Interviewer: The target is the CBM21 domain of Rhizopus oryzae glucoamylase 1: ASIPSSASVQLDSYNYDGSTFSGKIYVKNIAYSKKVTVIYADGSDNWNNNGNTIAASYSAPISGSNYEYWTFSASINGIKEFYIKYEVSGKTYYDNNNSANYQVS

The starting antibody Fv, numbered sequentially along each chain, is: VH: QVQLVQSGAEVKKPGASVKVSCKASGYTFTKLDIHWVRQAPGQGLEWVGWIKPSDGKTFYAQKFRGRVTMTRDTSISTAYMELSRLRSDDTAVYYCARNGLMKLLNWFDYWGRGTLVTVSS VL: QAVLTQPPSVSGAPGQRVTISCTGSSSNTDGHFDVHWYQQLPGTAPKLLIYGDNIRSSGVPDRFSGSKSGTSASLAITGLQAEDEADYYCQSFDKSLKARVFGGGTQLTVL

The two are predicted to dock like this:
Amino acid sequence: ASIPSSASVQLDSYNYDGSTFSGKIYVKNIAYSKKVTVIYADGSDNWNNNGNTIAASYSAPISGSNYEYWTFSASINGIKEFYIKYEVSGKTYYDNNNSANYQVS
Amino acid sequence: QVQLVQSGAEVKKPGASVKVSCKASGYTFTKLDIHWVRQAPGQGLEWVGWIKPSDGKTFYAQKFRGRVTMTRDTSISTAYMELSRLRSDDTAVYYCARNGLMKLLNWFDYWGRGTLVTVSS
Amino acid sequence: QAVLTQPPSVSGAPGQRVTISCTGSSSNTDGHFDVHWYQQLPGTAPKLLIYGDNIRSSGVPDRFSGSKSGTSASLAITGLQAEDEADYYCQSFDKSLKARVFGGGTQLTVL
Repeated sequence: ASIPSSASVQLDSYNYDGSTFSGKIYVKNIAYSKKVTVIYADGSDNWNNNGNTIAASYSAPISGSNYEYWTFSASINGIKEFYIKYEVSGKTYYDNNNSANYQVS
Repeated sequence: QVQLVQSGAEVKKPGASVKVSCKASGYTFTKLDIHWVRQAPGQGLEWVGWIKPSDGKTFYAQKFRGRVTMTRDTSISTAYMELSRLRSDDTAVYYCARNGLMKLLNWFDYWGRGTLVTVSS
Repeated sequence: QAVLTQPPSVSGAPGQRVTISCTGSSSNTDGHFDVHWYQQLPGTAPKLLIYGDNIRSSGVPDRFSGSKSGTSASLAITGLQAEDEADYYCQSFDKSLKARVFGGGTQLTVL
């Protein structure tokens, strides 16, 4: 994906090789203290009972923009879908792929 | 235009069973889970469980396991909750509610109007 | 175990601001504390007001707002009106019970 025009958080890319799930996230630099979390379903509970989370970490600024890269990486058996939660300055923002979530092949 | 239309009020004696229905319209019934929530008179909301309409899988709150059965009929877009061995403290309004589109938030975006079940001797 | 704590009642005068708190325990909120708010007018079914901590449901006026810090969430109502008199419930997910949990409810009175 390309840098968003207005969204506060948006997935750039992800990779899953059957064991390692990783990716890059565009995060709007609203304030210094940020919390970015990937929320995922592994298919065993089909989202209704899922509390699976991965913390993303700051990686780098994106030159010429109000955005930063944040990255995540985790060992996960059988990820099915996910969305991104961004908490900053008492507000919560989501990238949920227009309510469909991101589907993992 | 999403609607959840529930069956009418029921009066039952202790020891009997009740089956409440919830007919869904305005969306694809099999795409989103149906939850049941009850409210005893003057009390708060209590979650009973869910059914996944696509495959019929269920999950029940511990308090209701062994007495509740949730089913569905996808041909008429209808979910059912049956509660057996009724006691007077099962008197409540029973609501069905749809899981919201953002599934991992675990929220209820549309509710039925409720079905009053009264259990009295 | 899975307790969301709300004050049993709050009150305010028309035009004023009130807040309703919703506090979870650390065991309820470990890594997955998303809070939703429902309004229940007398004799009616609950209606979604706020989901995902702070997103207003369609048709909900902007004088209703939600916020969250740590294990505590808040519903704020500004410009209080008589029709806001209702019961308000917070709701979240308890990972250990794999259960949806509601707060005990808050009765709002408009004086």

Designer: Every structure and outcome here comes from comparing computed models, not from measurement.

Interviewer: Round one makes heavy-chain L32H, M102G and L105M. L32 has no stable contact, M102 rests on target Y83, Y94 and N96, and L105 on Y94. Does the variant lose predicted affinity?

Designer: Yes, a great deal, and no reliable pose emerges. Stripping the side chain from position 102 may uncover the target tyrosines, though no mutation is isolated.

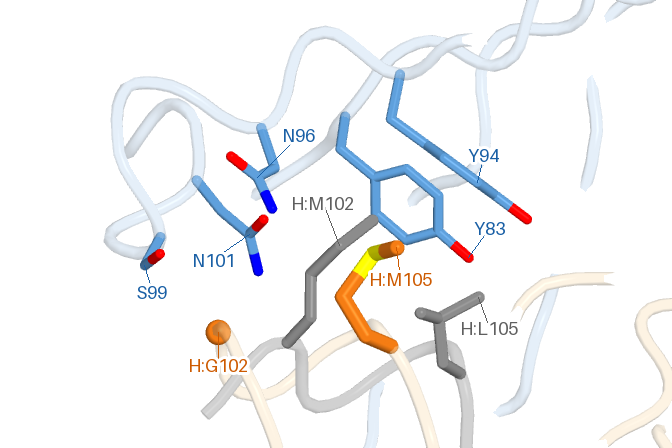
Heavy-chain M102G and L105M near target Y83 and Y94, with old side chains gray, new ones orange and target residues blue. Each close-up shows one of several predicted models, with close polar atoms joined by dashes; the text counts only contacts that most of the models share.

Interviewer: Round two combines heavy-chain N99Y and L104W with light-chain R100K. N99 grazes target N48, R100 hydrogen-bonds to it, and L104 contacts target I39, Y40, W47, N50 and Y83. Is the predicted effect positive, negative or null?

Designer: Essentially null, so the baseline stays. W104 reaches target N96, S99 and N101, and K100 still bonds to N48, but heavy-chain M102 loses its packing. The changes may cancel.

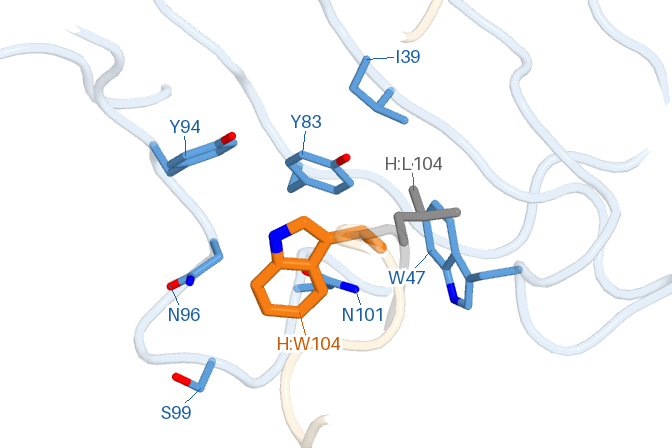
Heavy-chain L104W near target W47, Y83 and N96.

Interviewer: Round three brings heavy-chain F59N and K103L with light-chain K95T. F59 brushes target N49, K103 lies against W47, and K95 against G51. Do they make a better predicted binder?

Designer: No, a worse one. L103 keeps target W47 and T95 adds N50, but heavy-chain D33, M102 and L104 each lose a contact, perhaps outweighing the gains.

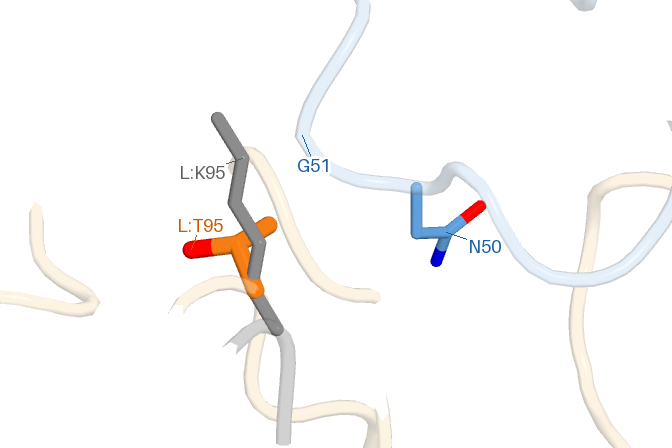
Light-chain K95T near target N50 and G51.

Interviewer: Round four tries heavy-chain M102A and K103R with light-chain H32F. M102 covers target Y83, Y94 and N96, K103 meets W47, and H32 meets I39. Is modelled binding impaired?

Designer: Yes, impaired. R103 gains a salt bridge to target E81, and F32 shifts to K35, T37 and T53. But A102 reaches only target N96 and S99, probably being too short to cover the tyrosines.

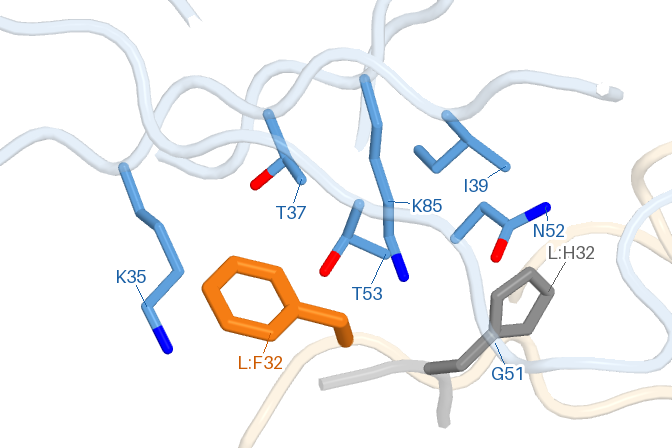
Light-chain H32F near target K35, T37 and T53.

Interviewer: Round five makes heavy-chain M102N and L105M with light-chain T29S. The first two share target Y94, while T29 has no stable partner. Would this be a predicted step backward?

Designer: No, a step forward, and the new baseline. N102 hydrogen-bonds to target N101, M105 spans Y83 and Y94, and the S29 backbone bonds to K35. Flexible methionine may take over covering the rings.

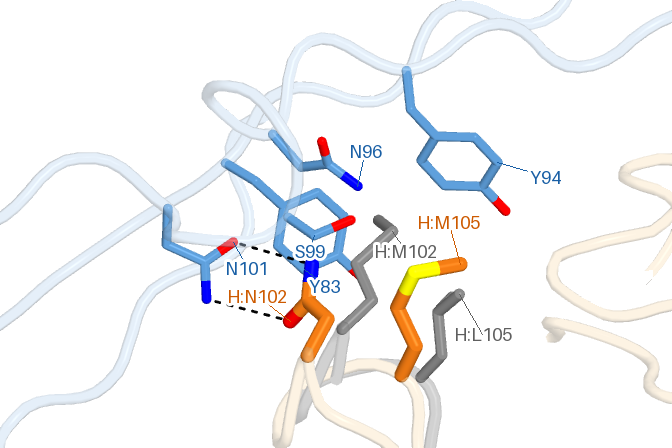
Heavy-chain M102N and L105M near target Y83, Y94 and N101.

Interviewer: Round six has heavy-chain K52T and M105H with light-chain D34E. K52 grazes target N46, M105 covers both tyrosines, and D34 bonds to them and pairs with target K85. Is predicted binding tighter or looser?

Designer: Looser. H105 and E34 keep those partners, and T52 hydrogen-bonds to target N46, so the contacts don't explain the decline.

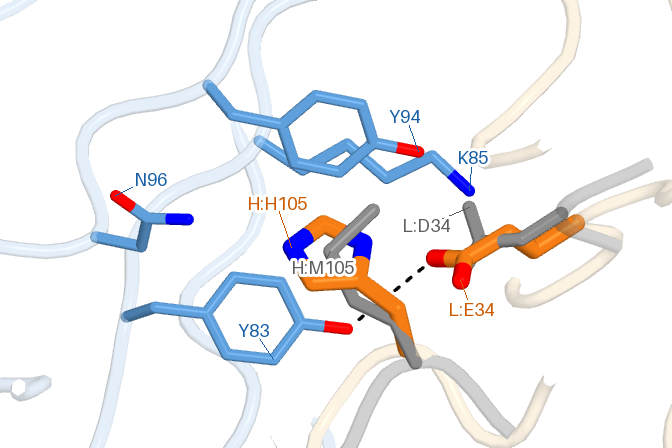
Light-chain D34E and heavy-chain M105H near target Y83, K85 and Y94.

Interviewer: Round seven takes heavy-chain N102M and M105L with light-chain F93L. N102 bonds to target N101, M105 covers the tyrosines, and F93 skims N48 and N49. Is predicted affinity lost?

Designer: No, it's roughly preserved, and the baseline stays. M102 and L105 recover their original contacts, suggesting that either pairing can serve this patch.

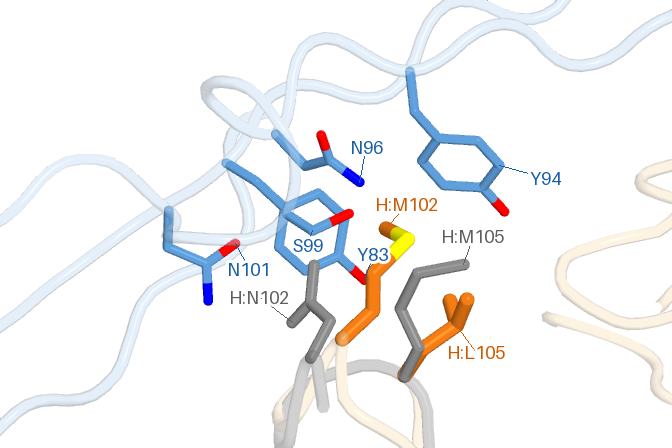
Heavy-chain N102M and M105L near target Y83, Y94 and N96.

Interviewer: Round eight makes heavy-chain W50N and M105W with light-chain G52F. W50 brushes target D45 and N48, M105 covers the tyrosines, and G52 skims T92 and Y94. What is the predicted effect on affinity?

Designer: Strongly negative, with no dependable pose. Two large rings may overcrowd the area around target Y94, although losing heavy-chain W50 could also matter.

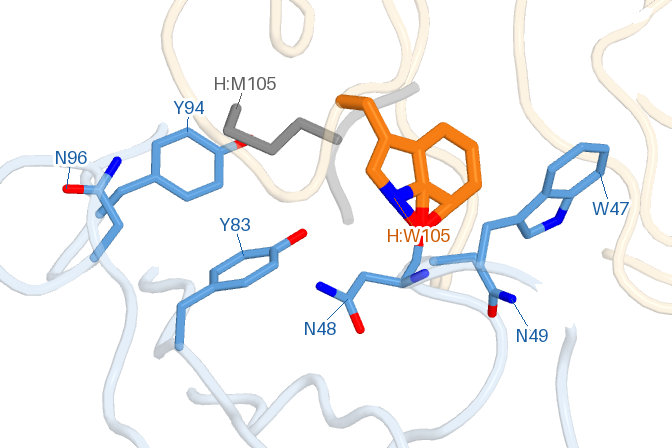
Heavy-chain M105W near target Y83 and Y94.

Interviewer: Round nine joins heavy-chain L104M to light-chain G52I and D53Y. L104 contacts target I39, Y40 and Y83, G52 skims T92 and Y94, and D53 hydrogen-bonds to T92. Is this a better predicted binder?

Designer: No, a far worse one, with no trustworthy placement. My inference is that this light-chain loop lies too close to the target strand to accept bulk.

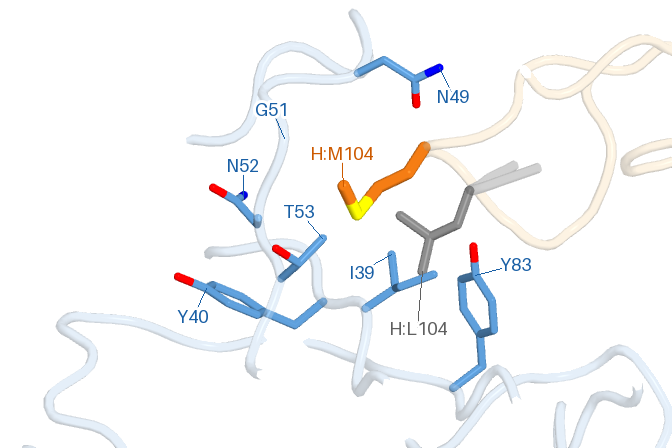
Heavy-chain L104M near target I39, Y40 and Y83.

Interviewer: Round ten uses heavy-chain L101T and M105Q with light-chain N54E. L101 grazes target S99, M105 covers the tyrosines, and N54 bonds to the T92 backbone. Does modelled binding suffer?

Designer: Yes, severely, and the pose is uncertain. Glutamine may be too polar for the tyrosine faces, and glutamate cannot donate a hydrogen bond as asparagine can.

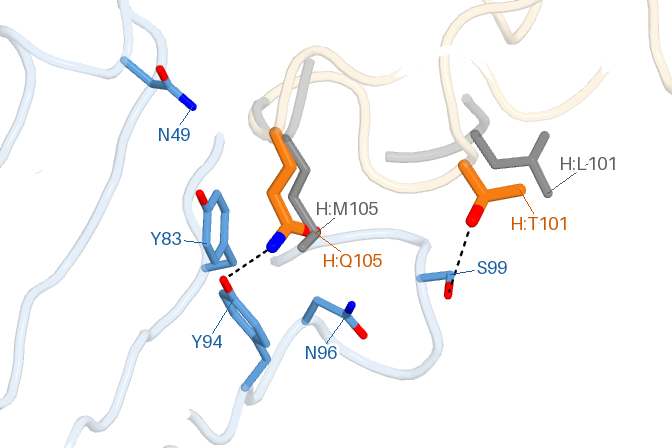
Heavy-chain M105Q and L101T near target Y83, Y94 and S99.

Interviewer: Round eleven tries heavy-chain D33M and L104H with light-chain S29Y. D33 now lacks a stable partner, L104 contacts target I39, Y40 and Y83, and S29 bonds to K35. Is that a predicted setback?

Designer: Yes, modelled binding worsens. M33 reaches target W47 and H104 makes new hydrogen bonds, including to E81. But H104 leaves target I39 and Y40, and Y29 loses K35, which may cost more.

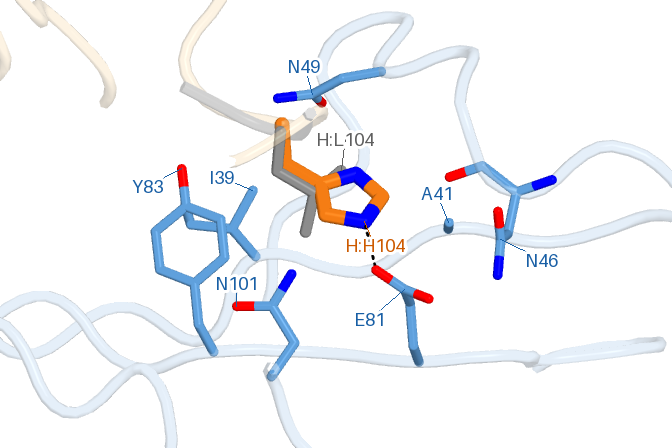
Heavy-chain L104H near target A41, E81 and Y83.

Interviewer: Round twelve makes heavy-chain N102H and M105L with light-chain F93L. The old residues meet target N101, the tyrosines and, faintly, N48 and N49, respectively. Tighter or looser in the prediction?

Designer: Looser. H102 contacts target Y83 and N96 but not Y94. Round seven differs only in having methionine there, so histidine appears the poorer fit, perhaps because it covers less aromatic surface.

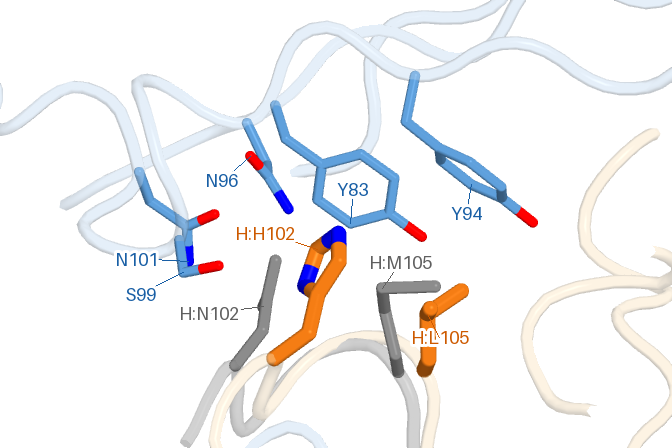
Heavy-chain N102H and M105L near target Y83, Y94 and N96.

Interviewer: Round thirteen has light-chain D30G, D53M and F93V. D30 grazes target K35 and T53, F93 skims N48 and N49, and D53 bonds to T92 near like-charged E87. Does predicted affinity fall?

Designer: Yes, sharply, leaving no credible pose. Losing the bond to target T92 may outweigh any relief from repulsion, but the other mutations could be responsible.

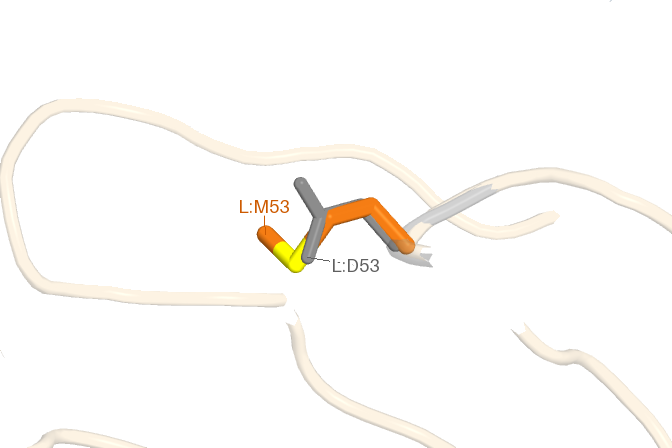
Light-chain D53M, with the earlier binder overlaid on the new pose.

Interviewer: Round fourteen combines heavy-chain K31E and D33A, at positions without stable contacts, with light-chain F93L, beside target N48 and N49. Is the computed effect positive, negative or null?

Designer: Positive, and this becomes the baseline. A33 and heavy-chain N99 settle against target W47, E31 brushes it, and L93 meets N49. Replacing a carboxylate with a small nonpolar group plausibly suits the indole, though credit can't be assigned.

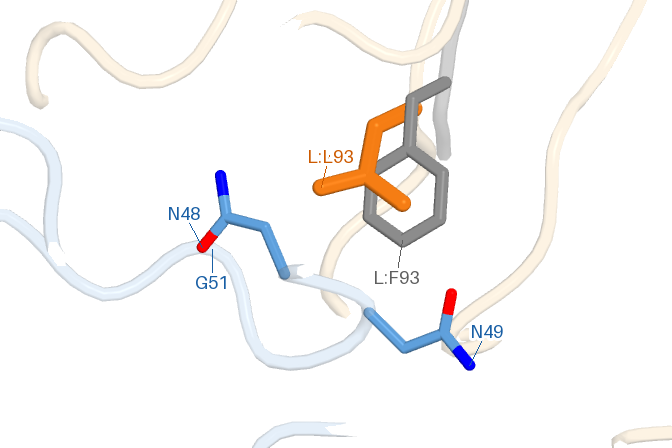
Light-chain F93L near target N48, N49 and G51.

Interviewer: Round fifteen brings heavy-chain L101K and K103R with light-chain N54S. L101 grazes target S99, K103 lies against W47, and N54 holds T92. Does predicted binding improve?

Designer: No, it's about the same, so the baseline stays. R103 forms a salt bridge with target E81, while S54 keeps its bond to T92 but loses the packing, possibly an even trade.

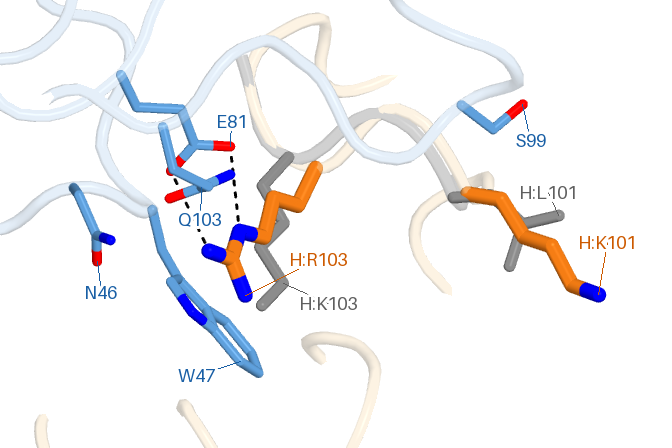
Heavy-chain K103R and L101K near target W47, E81 and S99.

Interviewer: Round sixteen makes heavy-chain L101G and N102W with light-chain H32F. L101 grazes target S99, N102 meets Y83 and N101, and H32 now rests on G51. Is modelled binding impaired?

Designer: Not at all; it's enhanced, and all three are kept. W102 covers target Y83, Y94, N96 and S99 while still hydrogen-bonding to N101, and F32 contacts I39, N49, G51 and T53. Tryptophan may unite methionine's packing with asparagine's bonding, though its effect isn't isolated.

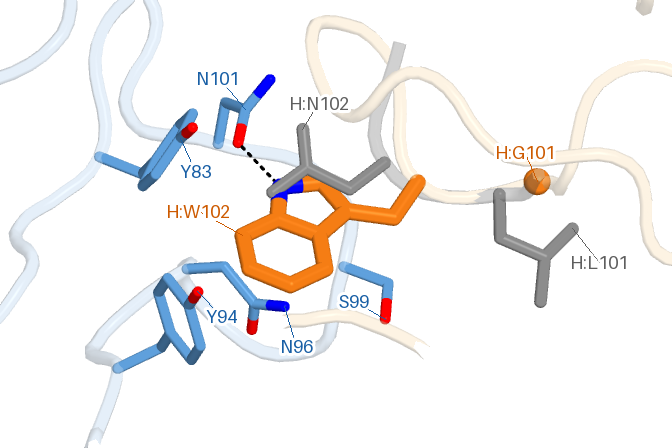
Heavy-chain N102W and L101G near target Y83, Y94 and N101.

Interviewer: Which design is best overall?

Designer: That one, predicted to bind far better than the start. It carries heavy-chain K31E, D33A, L101G, M102W and L105M, and light-chain T29S, H32F and F93L: VH: QVQLVQSGAEVKKPGASVKVSCKASGYTFTELAIHWVRQAPGQGLEWVGWIKPSDGKTFYAQKFRGRVTMTRDTSISTAYMELSRLRSDDTAVYYCARNGGWKLMNWFDYWGRGTLVTVSS VL: QAVLTQPPSVSGAPGQRVTISCTGSSSNSDGFFDVHWYQQLPGTAPKLLIYGDNIRSSGVPDRFSGSKSGTSASLAITGLQAEDEADYYCQSLDKSLKARVFGGGTQLTVL

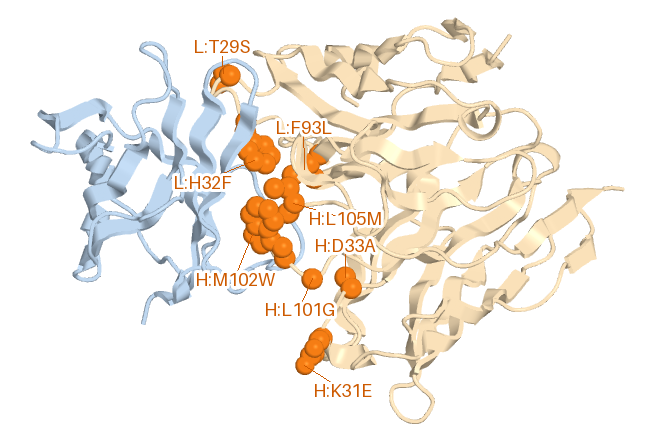
The final complex, with the target pale blue, the binder pale orange and mutated side chains as orange spheres.

Interviewer: What does this target want from a binder?

Designer: The predictions favor covering its aromatic residues. Target Y83 and Y94 suit heavy-chain tryptophan at 102, leucine at 104 and methionine at 105. Target W47 suits a small nonpolar residue at heavy-chain 33 and a long lysine or arginine at 103.

On the light-chain side, they favor phenylalanine at 32 and leucine at 93 against the target's N49 loop. Light-chain D34 and K68 pair with target K85 and E87, while light-chain D53 and N54 hydrogen-bond to target T92.

They disfavor bulk at light-chain 52, hydrophobic replacements at light-chain 53, tiny residues or histidine at heavy-chain 102, and polar or oversized residues at heavy-chain 105. Since the mutations come in groups, most of these preferences remain inferences.